Interviewer: The target is a winged helix-turn-helix domain-containing protein from Providencia: MTDLPTVQNLMDNIDYNEKESMILLSGNVVYNPLKRTLSREKNVVNLSENESCLLKLLLIKTNSKREVMYEIWEKRGTIVTESSYYKLVRQLRQSFKKVDSMKI

The starting nanobody, numbered sequentially along its chain, is: QVQLVESGGGLVQAEGSLRLSCLVSGDIDDNHTMGWYRQAPGKQREFVARITFFGILIYADSVRGRFTISKDNSKKTLYLQMGSLQPEDTAVYYCRLDFDRDYWGQGTQVTVSS

Folding the sequences together gives this model.
């Protein structure tokens, strides 16, 4: 198999096979959930654990703020405020901007 | 208060094209995700396309290559350009926005005749 799986292909197989470690997003950005990286051409950006978790949630389905806060923090016993959510969203957005604008 | 109003639905022949619009009213920031869902008679609502707050476009396999999602921030409008339409695309199409909570439009009917 010469092509990377798309988001939709992995959404259809989310509980099936963890051997696929890379997901092709639009804009030729590749997400590696195992390494927690975004890459485009030669540019690589590392994601925090929470950024990677947020990205996975948003790729699978649309999530409200409350759903995200539950999945990332409250499910694991951490109580946070909405400011934590907005900070995380901002961090992930910045990571995508970095992979898009980084040059060698 | 955020509201979503879909438009652009109608009757179209198979292999035809149609463009749906979703106007967003109310105060929102840039940290939102928008998308399109559809519901055919007797079926559950299904995902069609999404554009994330980081600019990634996601499509259901059934529409990939035929539909294009886009957003015009100056007009506060989400679009779905639908091409190569087939009778199986017949459904009510809903706009969705995820911001501080989830918001849905009332839907617009798309009917594709064979």

Designer: Every structure here, and every gain or loss in binding, is computed rather than measured.

Interviewer: What do G55R in CDR2 and F99N in CDR3 do to the binder's affinity?

Designer: They lower predicted affinity. G55 only grazes target S26, and F99 target K65 and Y85. The variant has no reliable pose, so the cause is unclear.

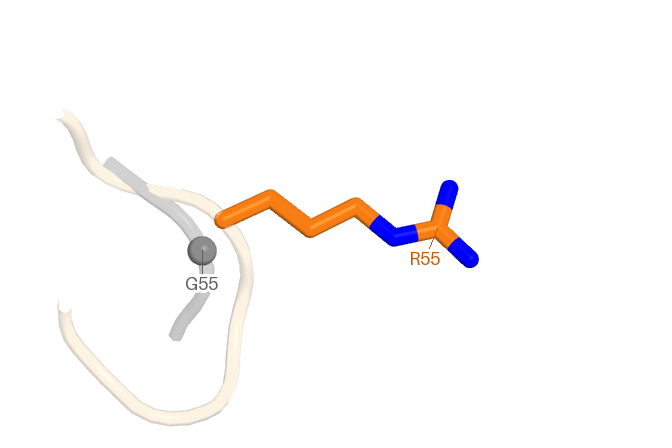
G55R overlaid on the earlier pose, with no target residue near enough to draw; close-ups show old side chains gray, new ones orange and target residues blue. Only one of the repeated predictions is pictured each time, with dashes for its possible hydrogen bonds; the text follows the consensus of the predictions, so the two can differ.

Interviewer: Do D30Y in CDR1 and D100L in CDR3 bring stronger binding than the starting design's?

Designer: No, predicted binding weakens. D30's backbone hydrogen-bonds to target R93, and D100 lies near target K65. Removing acids beside basic residues may hurt, though the new pose is uncertain.

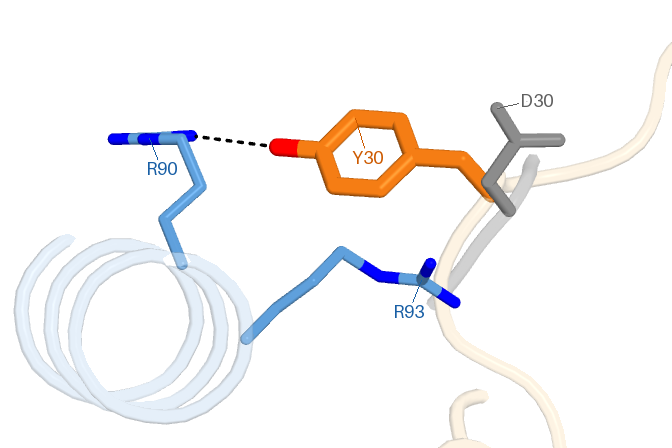
D30Y with target R90 and R93.

Interviewer: Suppose I introduce F53L in CDR2 with F99Y. What happens?

Designer: Predicted binding increases greatly, making this the current lead. L53 keeps phenylalanine's packing against target L58 and V89 and its backbone bond to R93, but stops packing on R93. Binder F54 gains contacts with target L54, V89 and R93 while losing L55, perhaps because leucine leaves more room. Y99 forms a backbone-to-backbone hydrogen bond with target K65. Either substitution could be responsible.

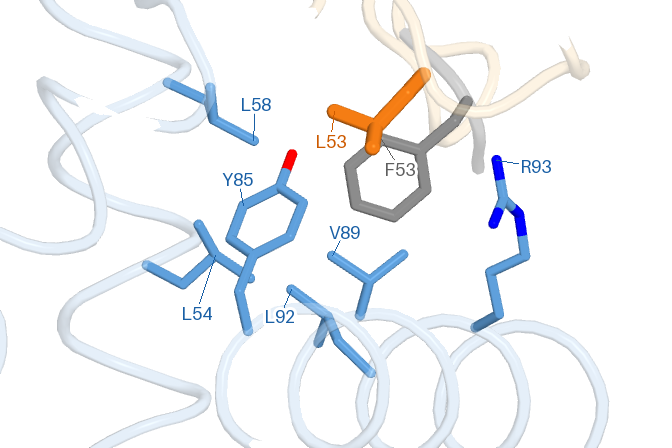
F53L with target L58, V89 and R93.

Interviewer: What do N31A in CDR1 and L53Y do to affinity?

Designer: They lower it sharply in the prediction. Alanine loses N31's packing on target Y86 and hydrogen bond to R93. Y53 keeps leucine's contacts and adds a hydrogen bond to target Y85, and binder D30 gains a salt bridge to R93. Those additions apparently cannot compensate.

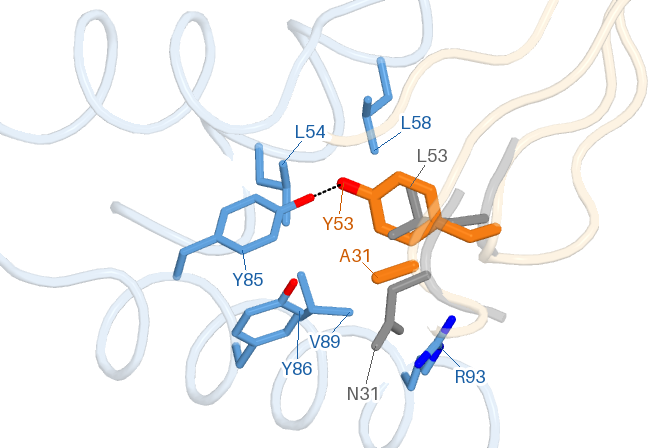
L53Y and N31A with target Y85, Y86, V89 and R93.

Interviewer: Does L53Y with F54S beat the current lead?

Designer: No, modelled binding is much weaker, with no dependable pose. F54 sits among target L54, L58, V89, L92, R93 and F96, a largely hydrophobic patch that small, polar serine probably cannot fill.

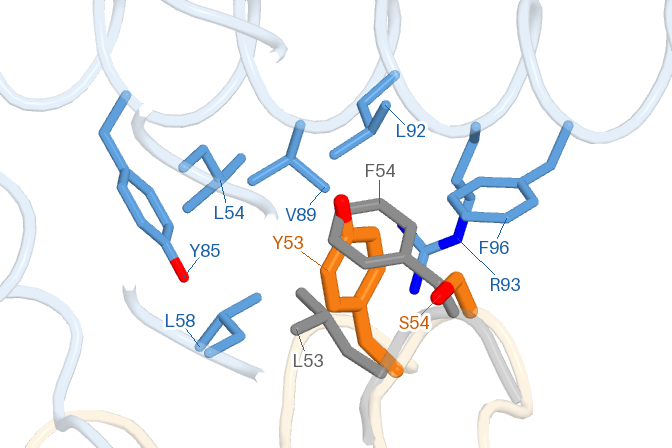
L53Y and F54S overlaid on the earlier pose, with target L58, L92 and F96.

Interviewer: Next I introduce N31S and, in CDR3, D98Y. What happens?

Designer: Expected binding decreases steeply. Serine still touches target Y86 but loses the bond to R93. Tyrosine rests on target T62 without D98's hydrogen bond to it or contact with N63. Removing an acid near target E67 seems not to repay those losses.

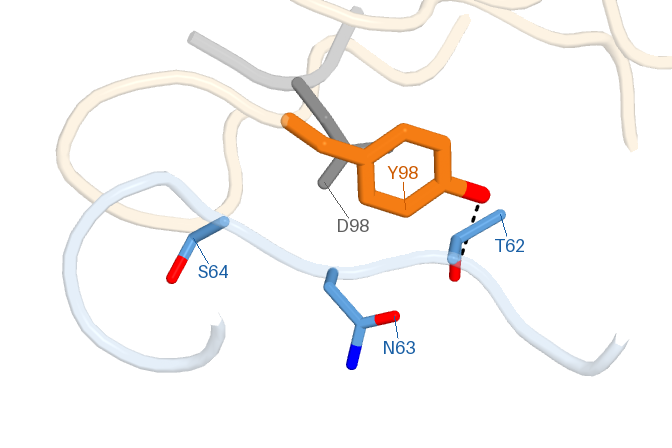
D98Y with target T62, N63 and S64.

Interviewer: What do L53G and D98N do to affinity?

Designer: Predicted affinity falls heavily, and the pose is unresolved. Glycine has no side chain to cover target L58 and V89, which could mask any effect of the milder substitution beside T62.

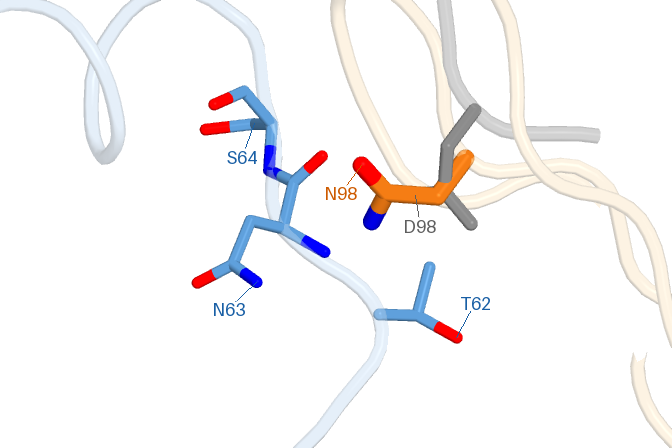
D98N with target T62, N63 and S64.

Interviewer: Do R50M in CDR2 and L53P strengthen binding?

Designer: No, it is predicted to weaken greatly, without a trustworthy pose. R50 hydrogen-bonds to the backbone of target L58 and L59, which methionine's side chain cannot do. Proline may also distort the loop.

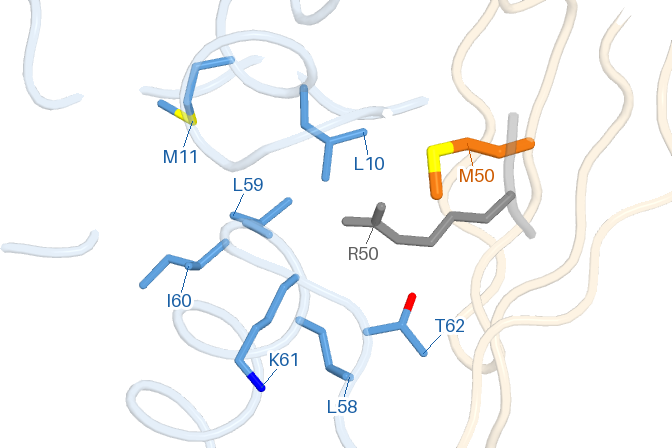
R50M with target L58, L59 and K61.

Interviewer: Say I introduce N31D and, in CDR2, L57T. What happens?

Designer: Computed binding decreases. D31 makes a salt bridge with target R93 but stops packing on Y86. T57 keeps the backbone bond to target S26 without leucine's packing, and binder D98 loses its bond to T62. The new charge pair appears insufficient.

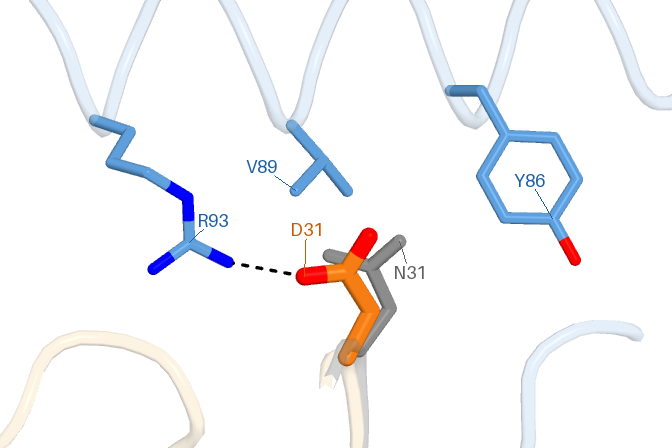
N31D with target Y86, V89 and R93.

Interviewer: What do R50Q and L53I do to affinity?

Designer: They lower predicted affinity substantially. The shorter glutamine bonds to target L58's backbone but no longer to L59's. Isoleucine retains only target V89. The binder shifts, losing hydrogen bonds to target S26 and T62, so reach and shape both seem important.

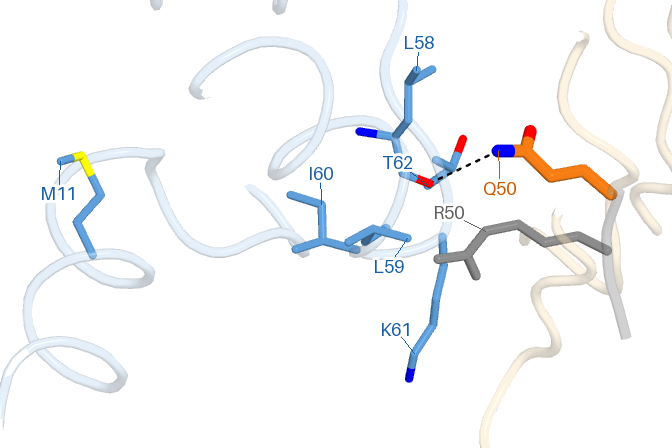
R50Q with target L58, L59 and K61.

Interviewer: Do F54W and L57T improve on the current lead?

Designer: No, expected binding is far weaker, and no convincing pose emerges. Tryptophan may be too bulky for the patch around target L92 and F96, while threonine offers S26 less to pack against.

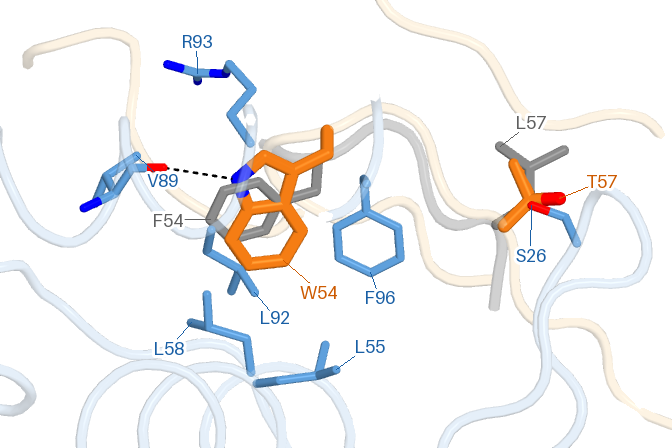
F54W and L57T with target S26, L92 and F96.

Interviewer: And if I introduce I58A and Y59R in CDR2?

Designer: Predicted binding drops sharply, with the pose in doubt. I58 covers target V7, M11 and L59, whereas Y59 only brushes target Q8. Losing that hydrophobic cover is a plausible cause.

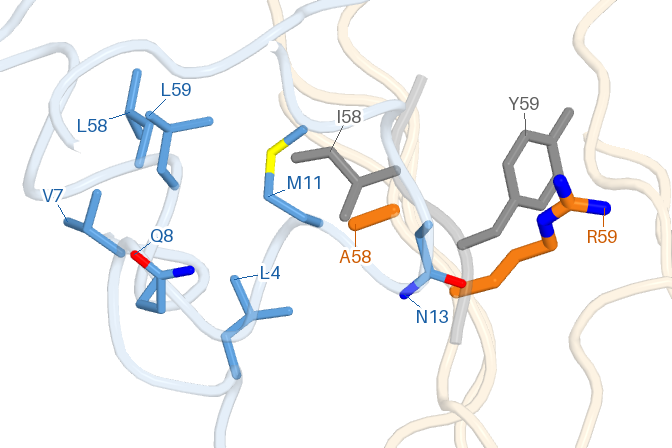
I58A and Y59R with target V7, Q8, M11 and L59.

Interviewer: What do R96A and Y99F in CDR3 do to affinity?

Designer: They lower it greatly in the model. Alanine loses R96's contact with target T62. F99 lies against target S64 instead of bonding to K65's backbone, and binder R50 loses its bond to target L58. Tyrosine may help position the loop, but this step cannot separate the substitutions.

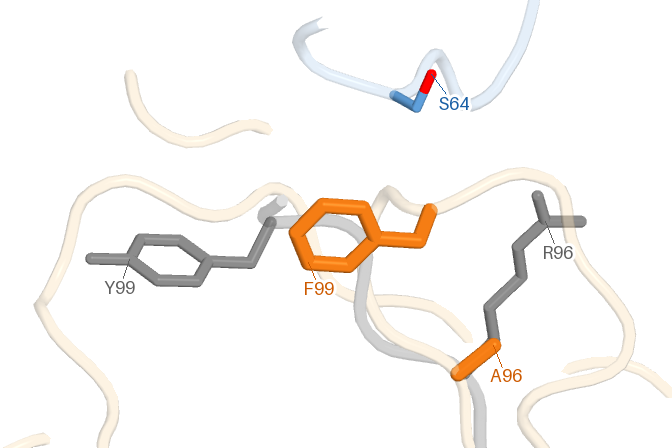
Y99F and R96A with target S64, the old binder overlaid on the new pose.

Interviewer: Do D29G and D30S in CDR1 bring stronger binding?

Designer: No, predicted binding weakens greatly. G29 loses a faint contact with target Y86, while S30 gains a backbone bond to R93. Binder R50's bond to target L58 and L57's packing on S26 disappear. These changes explain little, though the lost negative charge may matter.

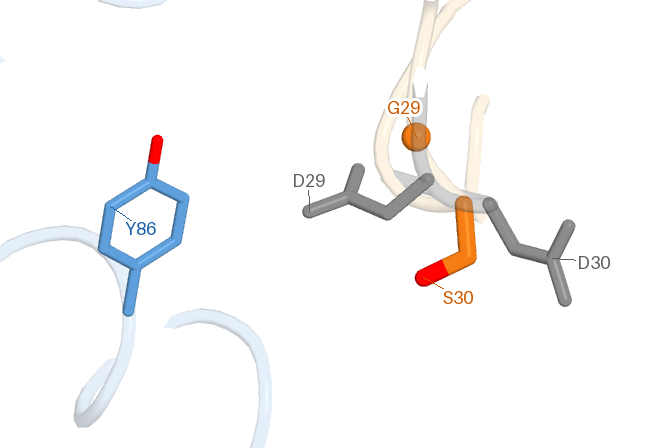
D30S and D29G with target Y86.

Interviewer: Suppose I introduce Y59S and D100Y. What happens?

Designer: Computed binding decreases sharply, leaving no reliable pose. Y59 merely skims target Q8, and D100 target S64, K65 and R66, so direct contacts do not explain it. The acid may complement that basic stretch.

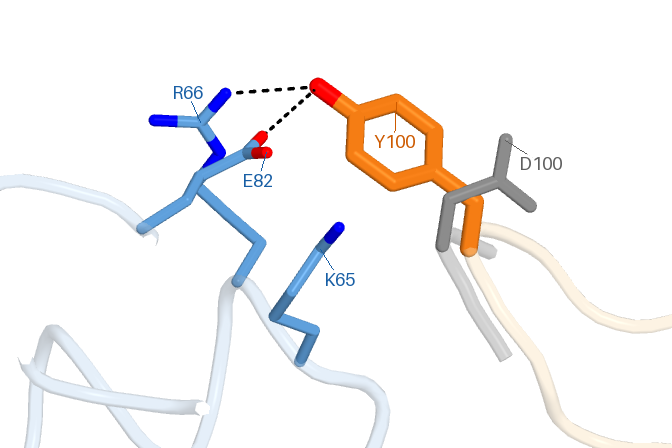
D100Y with target K65, R66 and E82.

Interviewer: What do N31V and G55D do to affinity?

Designer: They raise predicted affinity, and this becomes the current lead. Valine gives up the hydrogen bond to target R93 but packs against Y85, Y86 and V89. Binder D29 now packs on and hydrogen-bonds to target Y86, and D30 forms a salt bridge with R93. D55, like glycine, hardly meets target S26. Valine's nonpolar fit is a plausible reason, though its effect is not isolated.

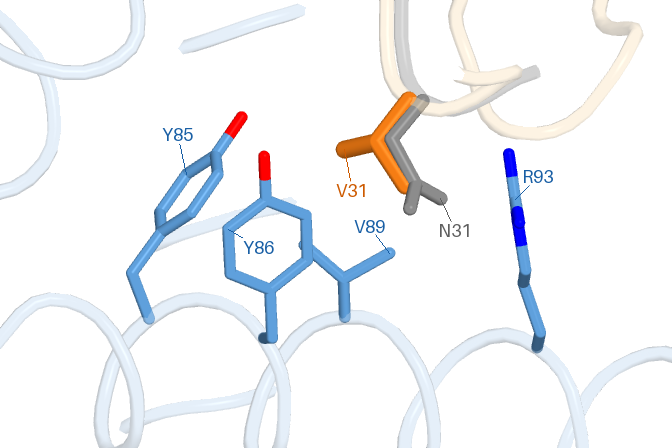
N31V with target Y85, Y86, V89 and R93.

Interviewer: Do D29E and F54W bind more strongly than that lead?

Designer: No, predicted binding is much weaker, with an uncertain pose. The longer glutamate could disturb the bond to target Y86. Tryptophan has now appeared in two large losses, which suggests crowding in the hydrophobic patch.

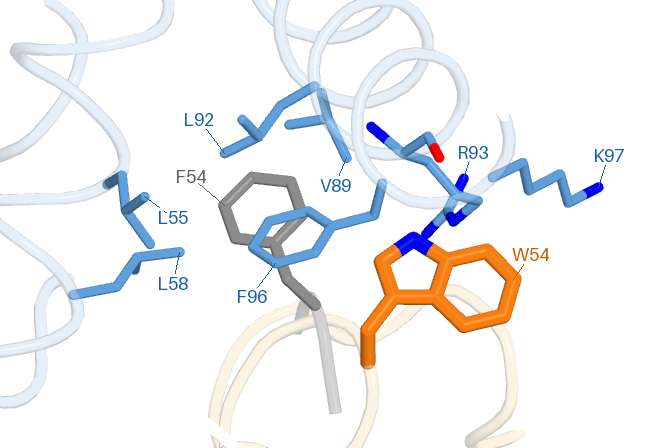
F54W with target L58, L92, R93 and F96.

Interviewer: Now I introduce T33Q in CDR1 with R50N. What happens?

Designer: Expected binding decreases greatly. Where threonine grazes target T62, Q33 packs on L58 and T62 and bonds to N63's backbone. But N50 only rests on target T62, losing both of arginine's backbone bonds. The binder shifts, and H32 gains contacts with target N63 through K65 while D29 and D30 lose hydrogen bonds to Y86 and R93. Arginine's long reach probably helps anchor the pose.

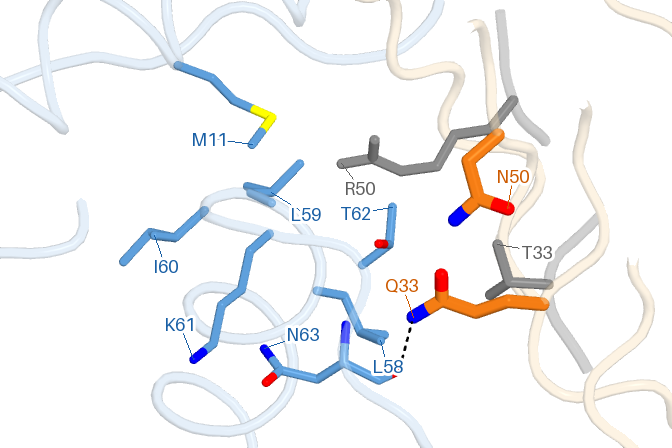
R50N and T33Q with target L58, L59, T62 and N63.

Interviewer: What do F54L and, in CDR3, D102S do to affinity?

Designer: They raise predicted affinity, giving a new lead. Leucine keeps target L58, L92, R93 and F96 but gives up target L54 and V89. Position 102 scarcely meets target S64 either way. The contacts do not explain the gain; an easier fit or the removed charge could contribute.

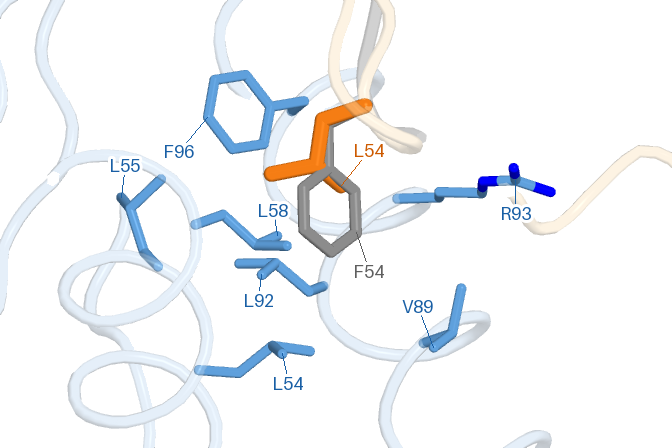
F54L with target L58, L92, R93 and F96.

Interviewer: Which design is best overall?

Designer: That one, carrying N31V, F53L, F54L, G55D, F99Y and D102S. It is predicted to bind far better than the start, with a confidently modelled interface: QVQLVESGGGLVQAEGSLRLSCLVSGDIDDVHTMGWYRQAPGKQREFVARITLLDILIYADSVRGRFTISKDNSKKTLYLQMGSLQPEDTAVYYCRLDYDRSYWGQGTQVTVSS

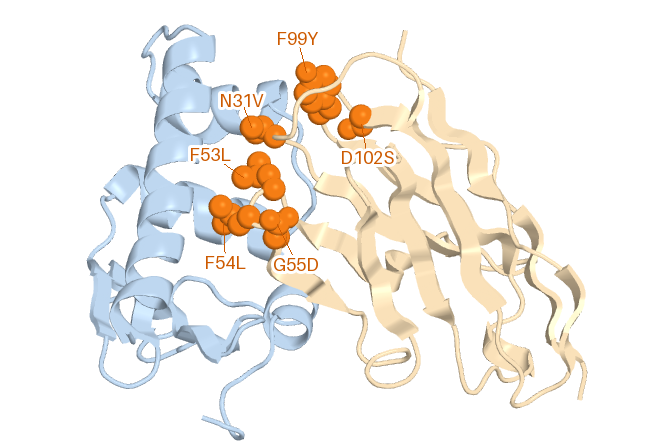
The final complex, with the target pale blue, the binder pale orange and side chains that differ from the start as orange spheres.

Interviewer: What does this target want from a binder?

Designer: The predictions favor medium-sized hydrophobic side chains against its helices: leucines at binder 53 and 54 over target L58, V89, L92 and F96, valine at 31 against Y85, Y86 and V89, and isoleucine at 58 on V7 and L59.

Around those, they favor binder R50 reaching the backbone of target L58 and L59, D29 and D30 engaging Y86 and R93, and L57's backbone bonding to S26. In CDR3, they favor R96 and D98 on target T62, and Y99 pairing with K65's backbone.

Because substitutions come in pairs, individual preferences remain inferences. Still, the predictions argue against replacing R50, using tryptophan or serine at 54, removing the acids at 29, 30, 98 or 100, and trading away packing for an extra polar bond.